The target is the plasmid pRiA4b Orf3-like domain-containing protein from Alphaproteobacteria.

Target sequence: MSIIELKITIEYIEPAVMRTLQVPVDIRLDRLHLTIQAAMGWTNSHLYMFEAGGATWGLPDPDFGGDDLPANKTTLAEVIEDTGARTINYLYDFGDSWDHTIKIGKISDPIPGELYPRLTNIAGRCPPEDVGGAPGYEEFLEAMSDPKHPEHADLKTGYSSGRYRSGSATRSRSRSSS

Starting minibinder sequence: MTLEEEAALYIAGLLSPEEKVEAKKKIKAELKAMSEEEVNEFQKKTFQVIVKLMNEGKPVNNPPKGFAELFEGQ

Predicted starting complex, target first:
Amino acid sequence: MSIIELKITIEYIEPAVMRTLQVPVDIRLDRLHLTIQAAMGWTNSHLYMFEAGGATWGLPDPDFGGDDLPANKTTLAEVIEDTGARTINYLYDFGDSWDHTIKIGKISDPIPGELYPRLTNIAGRCPPEDVGGAPGYEEFLEAMSDPKHPEHADLKTGYSSGRYRSGSATRSRSRSSS
Amino acid sequence: MTLEEEAALYIAGLLSPEEKVEAKKKIKAELKAMSEEEVNEFQKKTFQVIVKLMNEGKPVNNPPKGFAELFEGQ
Repeated sequence: MSIIELKITIEYIEPAVMRTLQVPVDIRLDRLHLTIQAAMGWTNSHLYMFEAGGATWGLPDPDFGGDDLPANKTTLAEVIEDTGARTINYLYDFGDSWDHTIKIGKISDPIPGELYPRLTNIAGRCPPEDVGGAPGYEEFLEAMSDPKHPEHADLKTGYSSGRYRSGSATRSRSRSSS
Repeated sequence: MTLEEEAALYIAGLLSPEEKVEAKKKIKAELKAMSEEEVNEFQKKTFQVIVKLMNEGKPVNNPPKGFAELFEGQ
């Protein structure tokens, strides 16, 4: 069984949020999705999509429609072989538009006794679910860091019970899949 | 169970709705007391538990549960 290293970066946010994974190269994309969710601490509460080489894989989304191939019937090895891609895009939450770049790294043999997938590096805290995408996360960090911010007390004491107040003006990334 | 195990069940969608609410409160409170290094270690341990559950064939968030939850606040 070959292992491949993936370096995953959430786009458009600062400070940087990165995760490095080592996964079986033949991992199914639906399992890779769940692996990324675990690495970010997210609860698989929204739709997702992988994109590489003009093709997309995921679950059908009634609001966007498209020609997504089934993620549960495609492996990472097949994506790499079929596309020749060196990066894969991963979109989680079509409303908040959490775009990720997955950089495809080295292939290696598994380390004896180790359980795979493995999370080997963590940089930055992952944004809370439903915070309103990158703009909402930026506002969340500003509010949390400033005791004088109008929402500071509410965010410190009750964030988990409520939505972030501003409806996110999430940038649309409508893109025709091939 | 350990906090990492409870976090793993929360993330994996293996808690009842009532258990999810309680777990989220507890985990969030404990995380506030941790340094960045402690949070990173907690995340790695939680990840290992989730992977173990997945490798044992547990139904880790399959299908996605967030679709139904999008309508709970209406």

All structures and binding changes described here are predictions of a computational model, and none has been observed experimentally.

The first step swaps the binder's Glu6 to Leu and Asn61 to Lys. Glu6, in helix 1, has no steady target contact, while Asn61, in a loop, rests against the target's Asn44 and hydrogen-bonds to it through its own backbone. Predicted affinity stays about the same. Neither new residue holds a contact, but the binder shifts and its Gln43 engages the target's Ala39 and Ile122, perhaps offsetting the loss. The starting design remains the template, the best design so far and the basis for the next swaps.

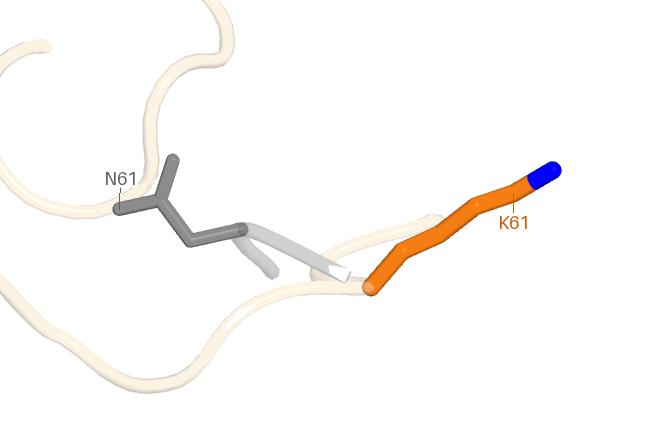
Asn61 to Lys is overlaid on the new pose, with the old side chain gray and the new one orange; target residues, blue in these close-ups, are too distant to appear. The close-ups each come from a single predicted structure, whose polar contacts are dashed; a bond that most other predictions lack is treated as absent in the text.

The next step swaps Ala33 to Lys and Asn55 to Gln. Ala33, in binder helix 2, makes no lasting contact, and Asn55, in helix 3, hydrogen-bonds to the backbone of the target's Tyr116. Next to the template, this variant is predicted to bind about equally well. Lys33 stays free and Gln55 makes the same hydrogen bond, suggesting that either amide can reach this target loop. Neither swap is kept.

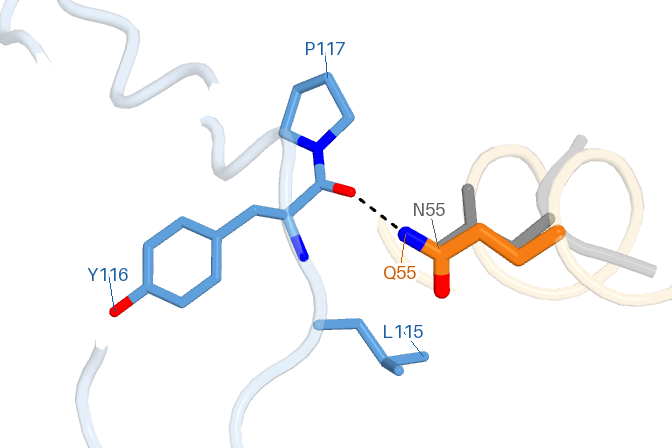
Asn55 to Gln is shown with the target's Leu115, Tyr116 and Pro117.

Lys28 to Arg comes together with Gln74 to Leu. Lys28, in binder helix 2, grazes the target's Tyr159 and Ser160, while the terminal Gln74 has no stable partner. The computed verdict is a gain. Arg28 brushes the target's Lys156, as does Leu74, which also lightly meets Arg125 and Met144. In the shifted pose, the binder's Lys44 and Phe67 gain hydrogen bonds to the backbone of the target's Thr120 and Gly41, respectively. Better seating may explain the gain, though neither swap can be credited alone. This variant becomes the template.

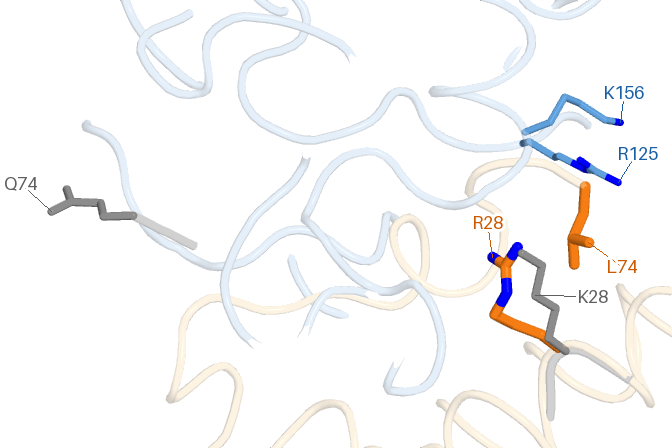
Gln74 to Leu and Lys28 to Arg are overlaid on the new pose with the target's Arg125 and Lys156.

Glu6 to Leu is now tested alone, at a helix 1 position that still lacks a steady partner. With it in place, predicted binding is about the same as for the template. Leu6 also stays clear of the target, so exchanging charge for hydrocarbon here seems to matter little. Glu6 stays.

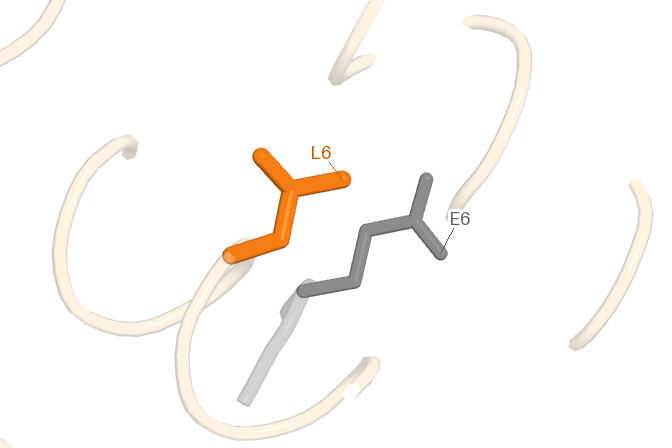
Glu6 to Leu is shown, with no target residue close enough to draw.

Another step pairs Val51 to Leu with Glu69 to Gln. Val51, in binder helix 3, lies against the target's Pro117, and Glu69, in helix 4, skims Ser160. Modelled affinity stands below that of the template. Leu51 reaches the target's Ala38 as well as Pro117, Gln69 has no partner, and the shifted binder's Lys52 leaves the target's Leu115. The larger leucine may crowd the interface, or the lost charge may matter. Both swaps are dropped.

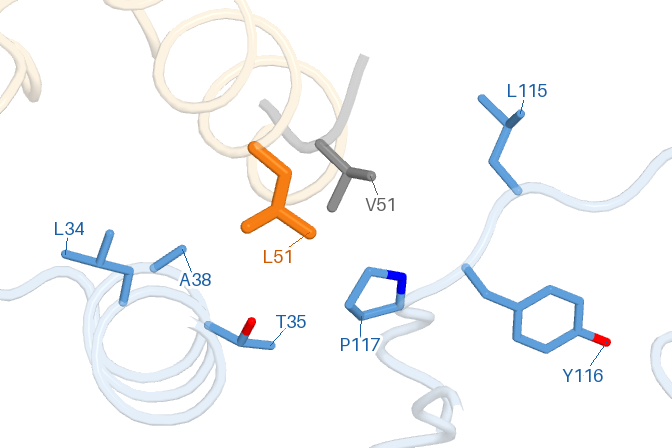
Val51 to Leu is shown among the target's Leu34, Thr35, Ala38, Leu115, Tyr116 and Pro117.

Lys44 to Pro changes a helix 3 residue that lies across the target's strand residues Leu119 and Ile122 and hydrogen-bonds to the backbone of Thr120. In terms of predicted binding, this is a large setback from the template. Pro44 hardly reaches Leu119 and Ile122, and the binder's Asn40, Phe67 and Phe71 also lose interactions. Proline lacks lysine's long hydrocarbon stem and bonding tip, and it probably distorts the helix too. Lys44 is retained.

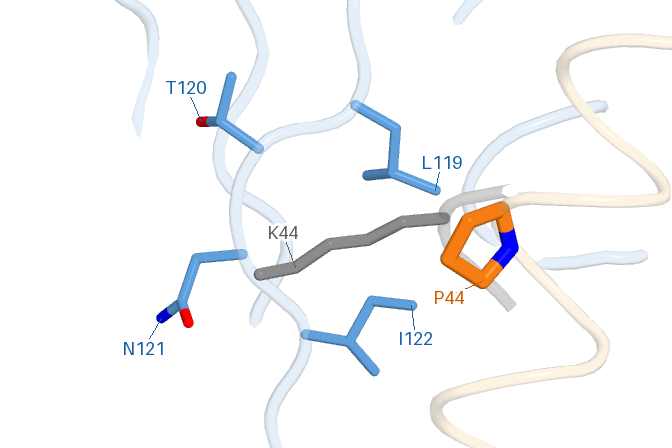
Lys44 to Pro is shown beside the target's Leu119, Thr120, Asn121 and Ile122.

Arg28 to Asn alters the helix 2 residue that brushes the target's Lys156. Predicted affinity goes down sharply. Asn28 just meets the target's Gly158, and in the shifted pose the binder's Lys44 loses its hold on Leu119 and Thr120. The faint direct contacts do not explain so large a change. A long, positive side chain may help orient the binder, and asparagine is also less suited to a helix. The template keeps Arg28.

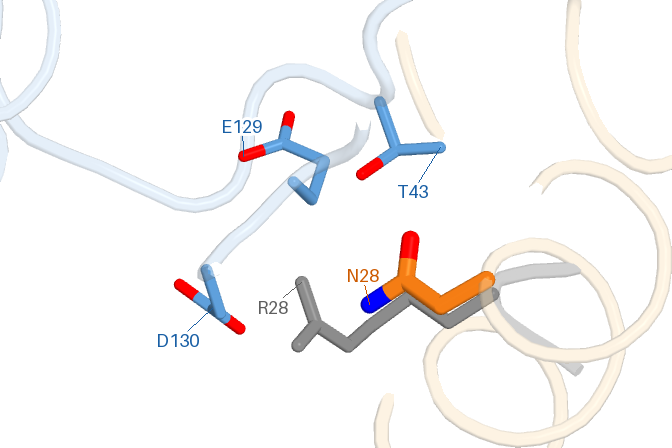
Arg28 to Asn is overlaid on the new pose with the target's Thr43, Glu129 and Asp130.

Ala68 to Arg changes a helix 4 residue in light contact with the target's Gly41, Cys126, Pro127 and Pro128. Next to the template, the variant is expected to bind worse. Arg68 only grazes the target's Gly41, Thr43 and Glu129. The binder moves, its Phe67 losing the backbone bond to the target's Gly41 and its Phe71 leaving Arg125. A small residue probably lets this helix sit closer, and Ala68 stays.

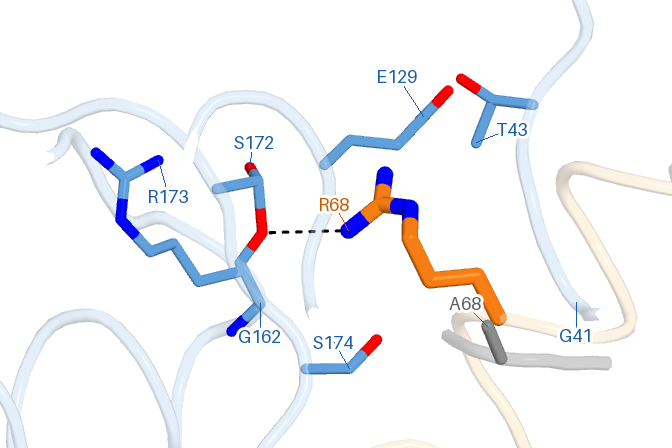
Ala68 to Arg is overlaid on the new pose with target residues including Gly41, Thr43 and Glu129.

Two helix 3 swaps follow, Lys44 to Tyr and Phe47 to Tyr. Lys44 holds the target's Leu119, Thr120 and Ile122, while Phe47 nestles among its Leu21, Thr35, Ala38, Ala39, Pro117, Arg118 and Leu119. The computed verdict is a heavy loss. The model cannot place this binder reliably, so its contacts are unknown. Burying a hydroxyl in the largely nonpolar site around Phe47 could be costly, but that swap is not isolated. The template is unchanged.

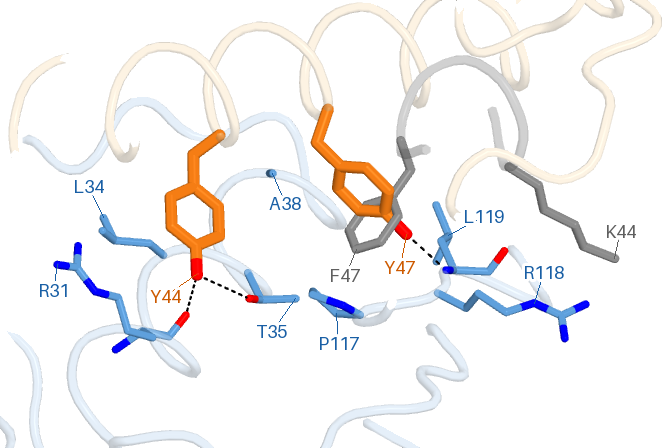
Phe47 to Tyr and Lys44 to Tyr are shown with target residues including Thr35, Ala38, Pro117 and Leu119.

Lys44 to Tyr is then paired with Asn61 to Ile, replacing the same strand-binding lysine and a loop residue that now skims the target's Thr43. With these in place, predicted binding is much weaker than for the template. Tyr44 lies against the target's Leu119, Thr120 and Ile122 and bonds to the Ile122 backbone, while Ile61 has no steady partner. The binder's Asn40 and Phe71 lose contacts as the pose shifts. Since both Tyr44 variants fare poorly, the rigid ring is a suspect, although it is never tested alone. Neither swap is kept.

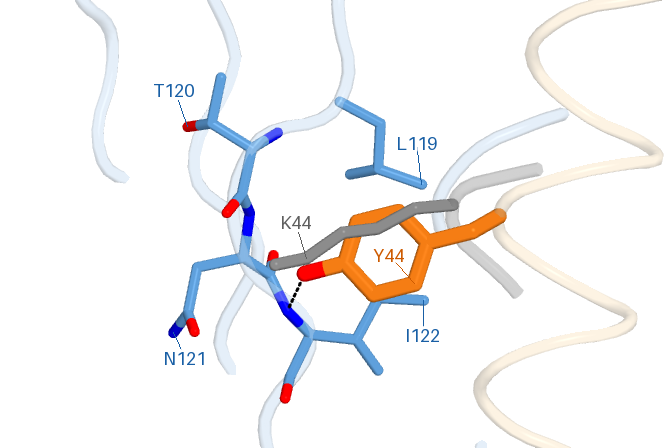
Lys44 to Tyr is shown beside the target's Leu119, Thr120, Asn121 and Ile122.

Ile50 to Lys changes a helix 3 residue that rests on Ala38 in a target helix. Modelled affinity stands far above that of the template. Lys50 makes only slight contact with Ala38, while the binder's Gln48 gains a hydrogen bond to the backbone of the target's Leu119. A flexible chain able to turn its charge toward water may let the helix settle better than branched isoleucine does, though the contacts explain the gain only partly. This variant becomes the template.

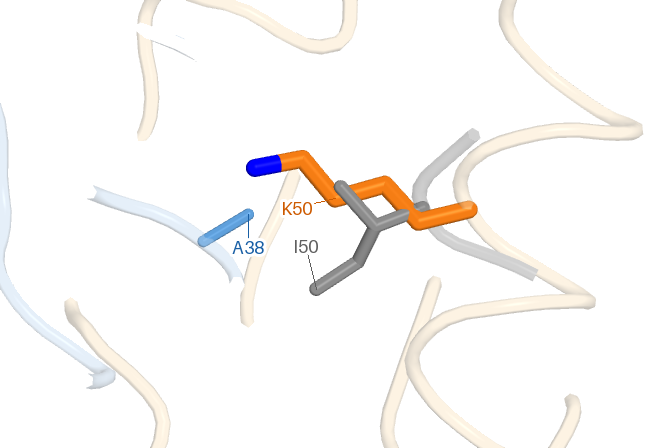
Ile50 to Lys is shown with the target's Ala38.

The next step swaps Glu69 to Ile and Glu72 to Gln. Glu69, in binder helix 4, has no steady partner, while Glu72, in the tail, meets the target's Gly158 and hydrogen-bonds to Ser160. In terms of predicted binding, the pair is a move backward from the template. Ile69 finds the target's Tyr164, and Gln72 relocates to bond with Arg125, Cys126 and Tyr137. Meanwhile the binder's Gln48 loses its bond to the target's Leu119, and its Phe71 leaves Arg125. The new contacts apparently do not repay the lost ones or the removal of two charges, so both glutamates stay.

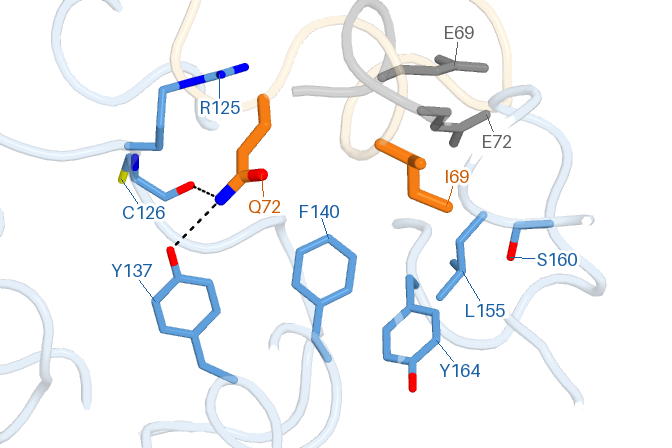
Glu72 to Gln and Glu69 to Ile are overlaid on the new pose with target residues including Arg125, Tyr137, Ser160 and Tyr164.

Pro64 to Val alters the binder loop before helix 4, at a position with no lasting target contact. Predicted affinity goes down steeply. Val64 brushes the target's Thr43, the pose shifts, and the binder's Phe71 leaves the target's Arg125. Proline restricts backbone rotation, so it may hold this loop in a shape suited to binding. Pro64 is retained.

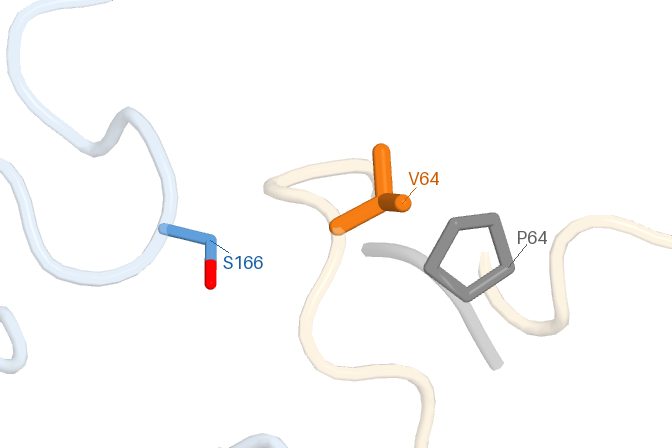
Pro64 to Val is shown with the target's Ser166.

Pro64 to Val is next combined with Lys65 to Met, changing the neighboring loop residue, which grazes the target's Thr43. Next to the template, this variant is predicted to bind far worse. Both new residues touch Thr43 only lightly, and the contacts offer no clear explanation. The missing proline is probably enough, and methionine does not compensate. Both swaps are dropped.

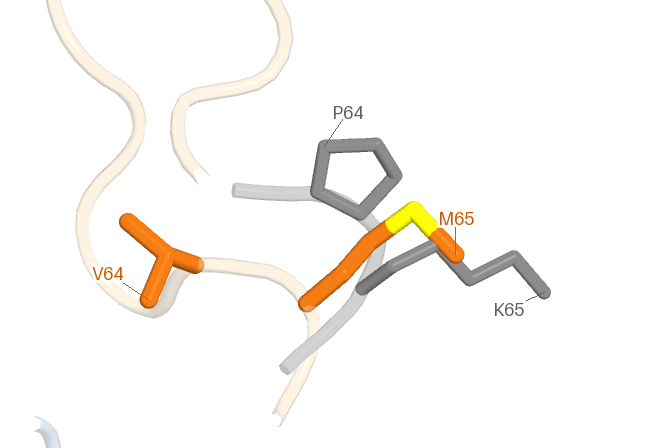
Pro64 to Val and Lys65 to Met are overlaid on the new pose, with no target residue close enough to draw.

Lys25 to Ala, in binder helix 2, accompanies Thr46 to Met, in helix 3. Neither original residue steadily touches the target. The computed verdict is a loss. The replacements make no steady contact either, yet the pose shifts. The binder's Asn40 and Gln43 bond to the target's Arg125, while its Phe71 leaves that residue and its Gln48 loses the bond to Leu119. The effect is presumably indirect, through the binder's own helices, and the template stands.

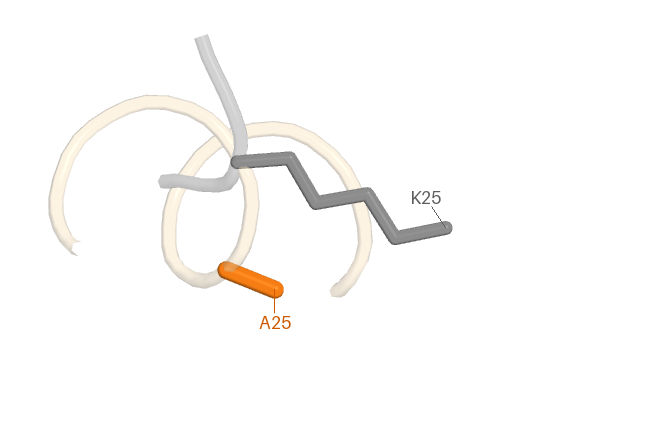
Lys25 to Ala is shown, with no target residue close enough to draw.

Glu6 to Leu returns alongside Phe71 to Leu. Glu6 remains free of the target, and Phe71, in binder helix 4, lies against the target's Arg125. With both swaps in place, predicted binding is about the same as for the template. Leu6 is still free and Leu71 keeps the Arg125 contact, suggesting that a nonpolar side chain suffices without an aromatic ring. Neither is carried forward.

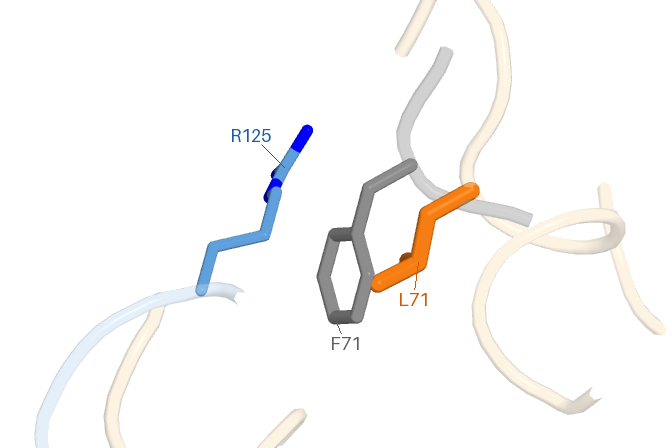
Phe71 to Leu is shown with the target's Arg125.

Asn55 to Gln is paired with Pro64 to Val. Asn55, in binder helix 3, now only skims the target's Leu115, and the loop's Pro64 has no steady partner. Modelled affinity stands far below that of the template. Gln55 bonds to the backbone of the target's Tyr116 and Val64 grazes Thr43, while the binder's Phe71 leaves Arg125. The added hydrogen bond seems unable to make up for the proline, and the template is retained.

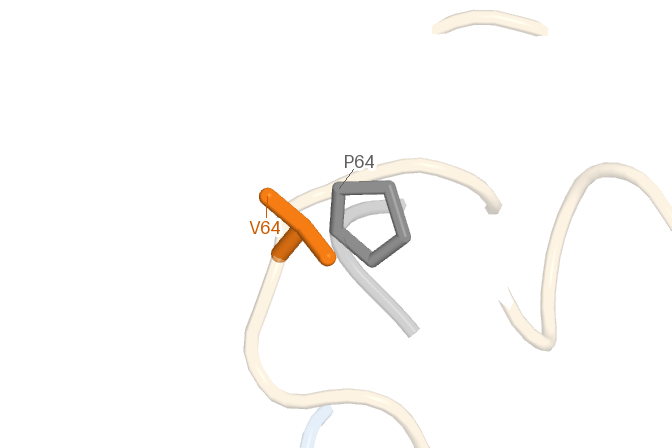
Pro64 to Val is shown, with no target residue close enough to draw.

The best design overall carries Lys28 to Arg, Ile50 to Lys and Gln74 to Leu. It is predicted to bind far better than the starting design, with a confidently modelled interface.

Final sequence: MTLEEEAALYIAGLLSPEEKVEAKKKIRAELKAMSEEEVNEFQKKTFQVKVKLMNEGKPVNNPPKGFAELFEGL

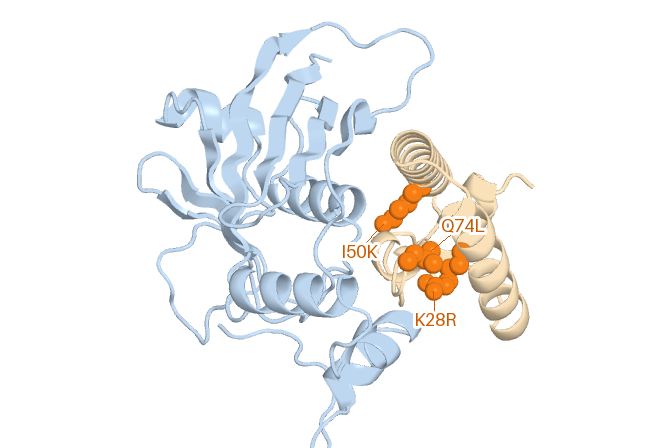
The final complex shows the target in pale blue, the binder in pale orange and the side chains that differ from the start as orange spheres.

For this target, the predictions favor an interface built on binder helix 3. Phe47 supplies a nonpolar ring to the site formed by the target's Leu21, Ala38, Ala39 and Pro117 to Leu119, with a compact Val51 against Leu115 and Pro117. A long, flexible Lys44 covers the target's Leu119 to Ile122, and the amides Asn40, Gln43 and Gln48 accompany it with hydrogen bonds to the target backbone. Lysine is strongly preferred to isoleucine at binder position 50.

Helix 4 and the tail provide a second hold. The binder's Phe67 and small Ala68 bond through their backbones to the target's Gly41, phenylalanine or leucine at 71 rests on Arg125, and Glu72 bonds to Ser160. The predictions also favor keeping the binder's Arg28, adopted together with Leu74, and Pro64, although neither Arg28 nor Pro64 makes much direct contact. They argue against proline at 44, asparagine at 28, arginine at 68 and valine at 64, and less certainly against tyrosine at 44 or 47. New contacts are not expected to help if making them unseats these existing holds.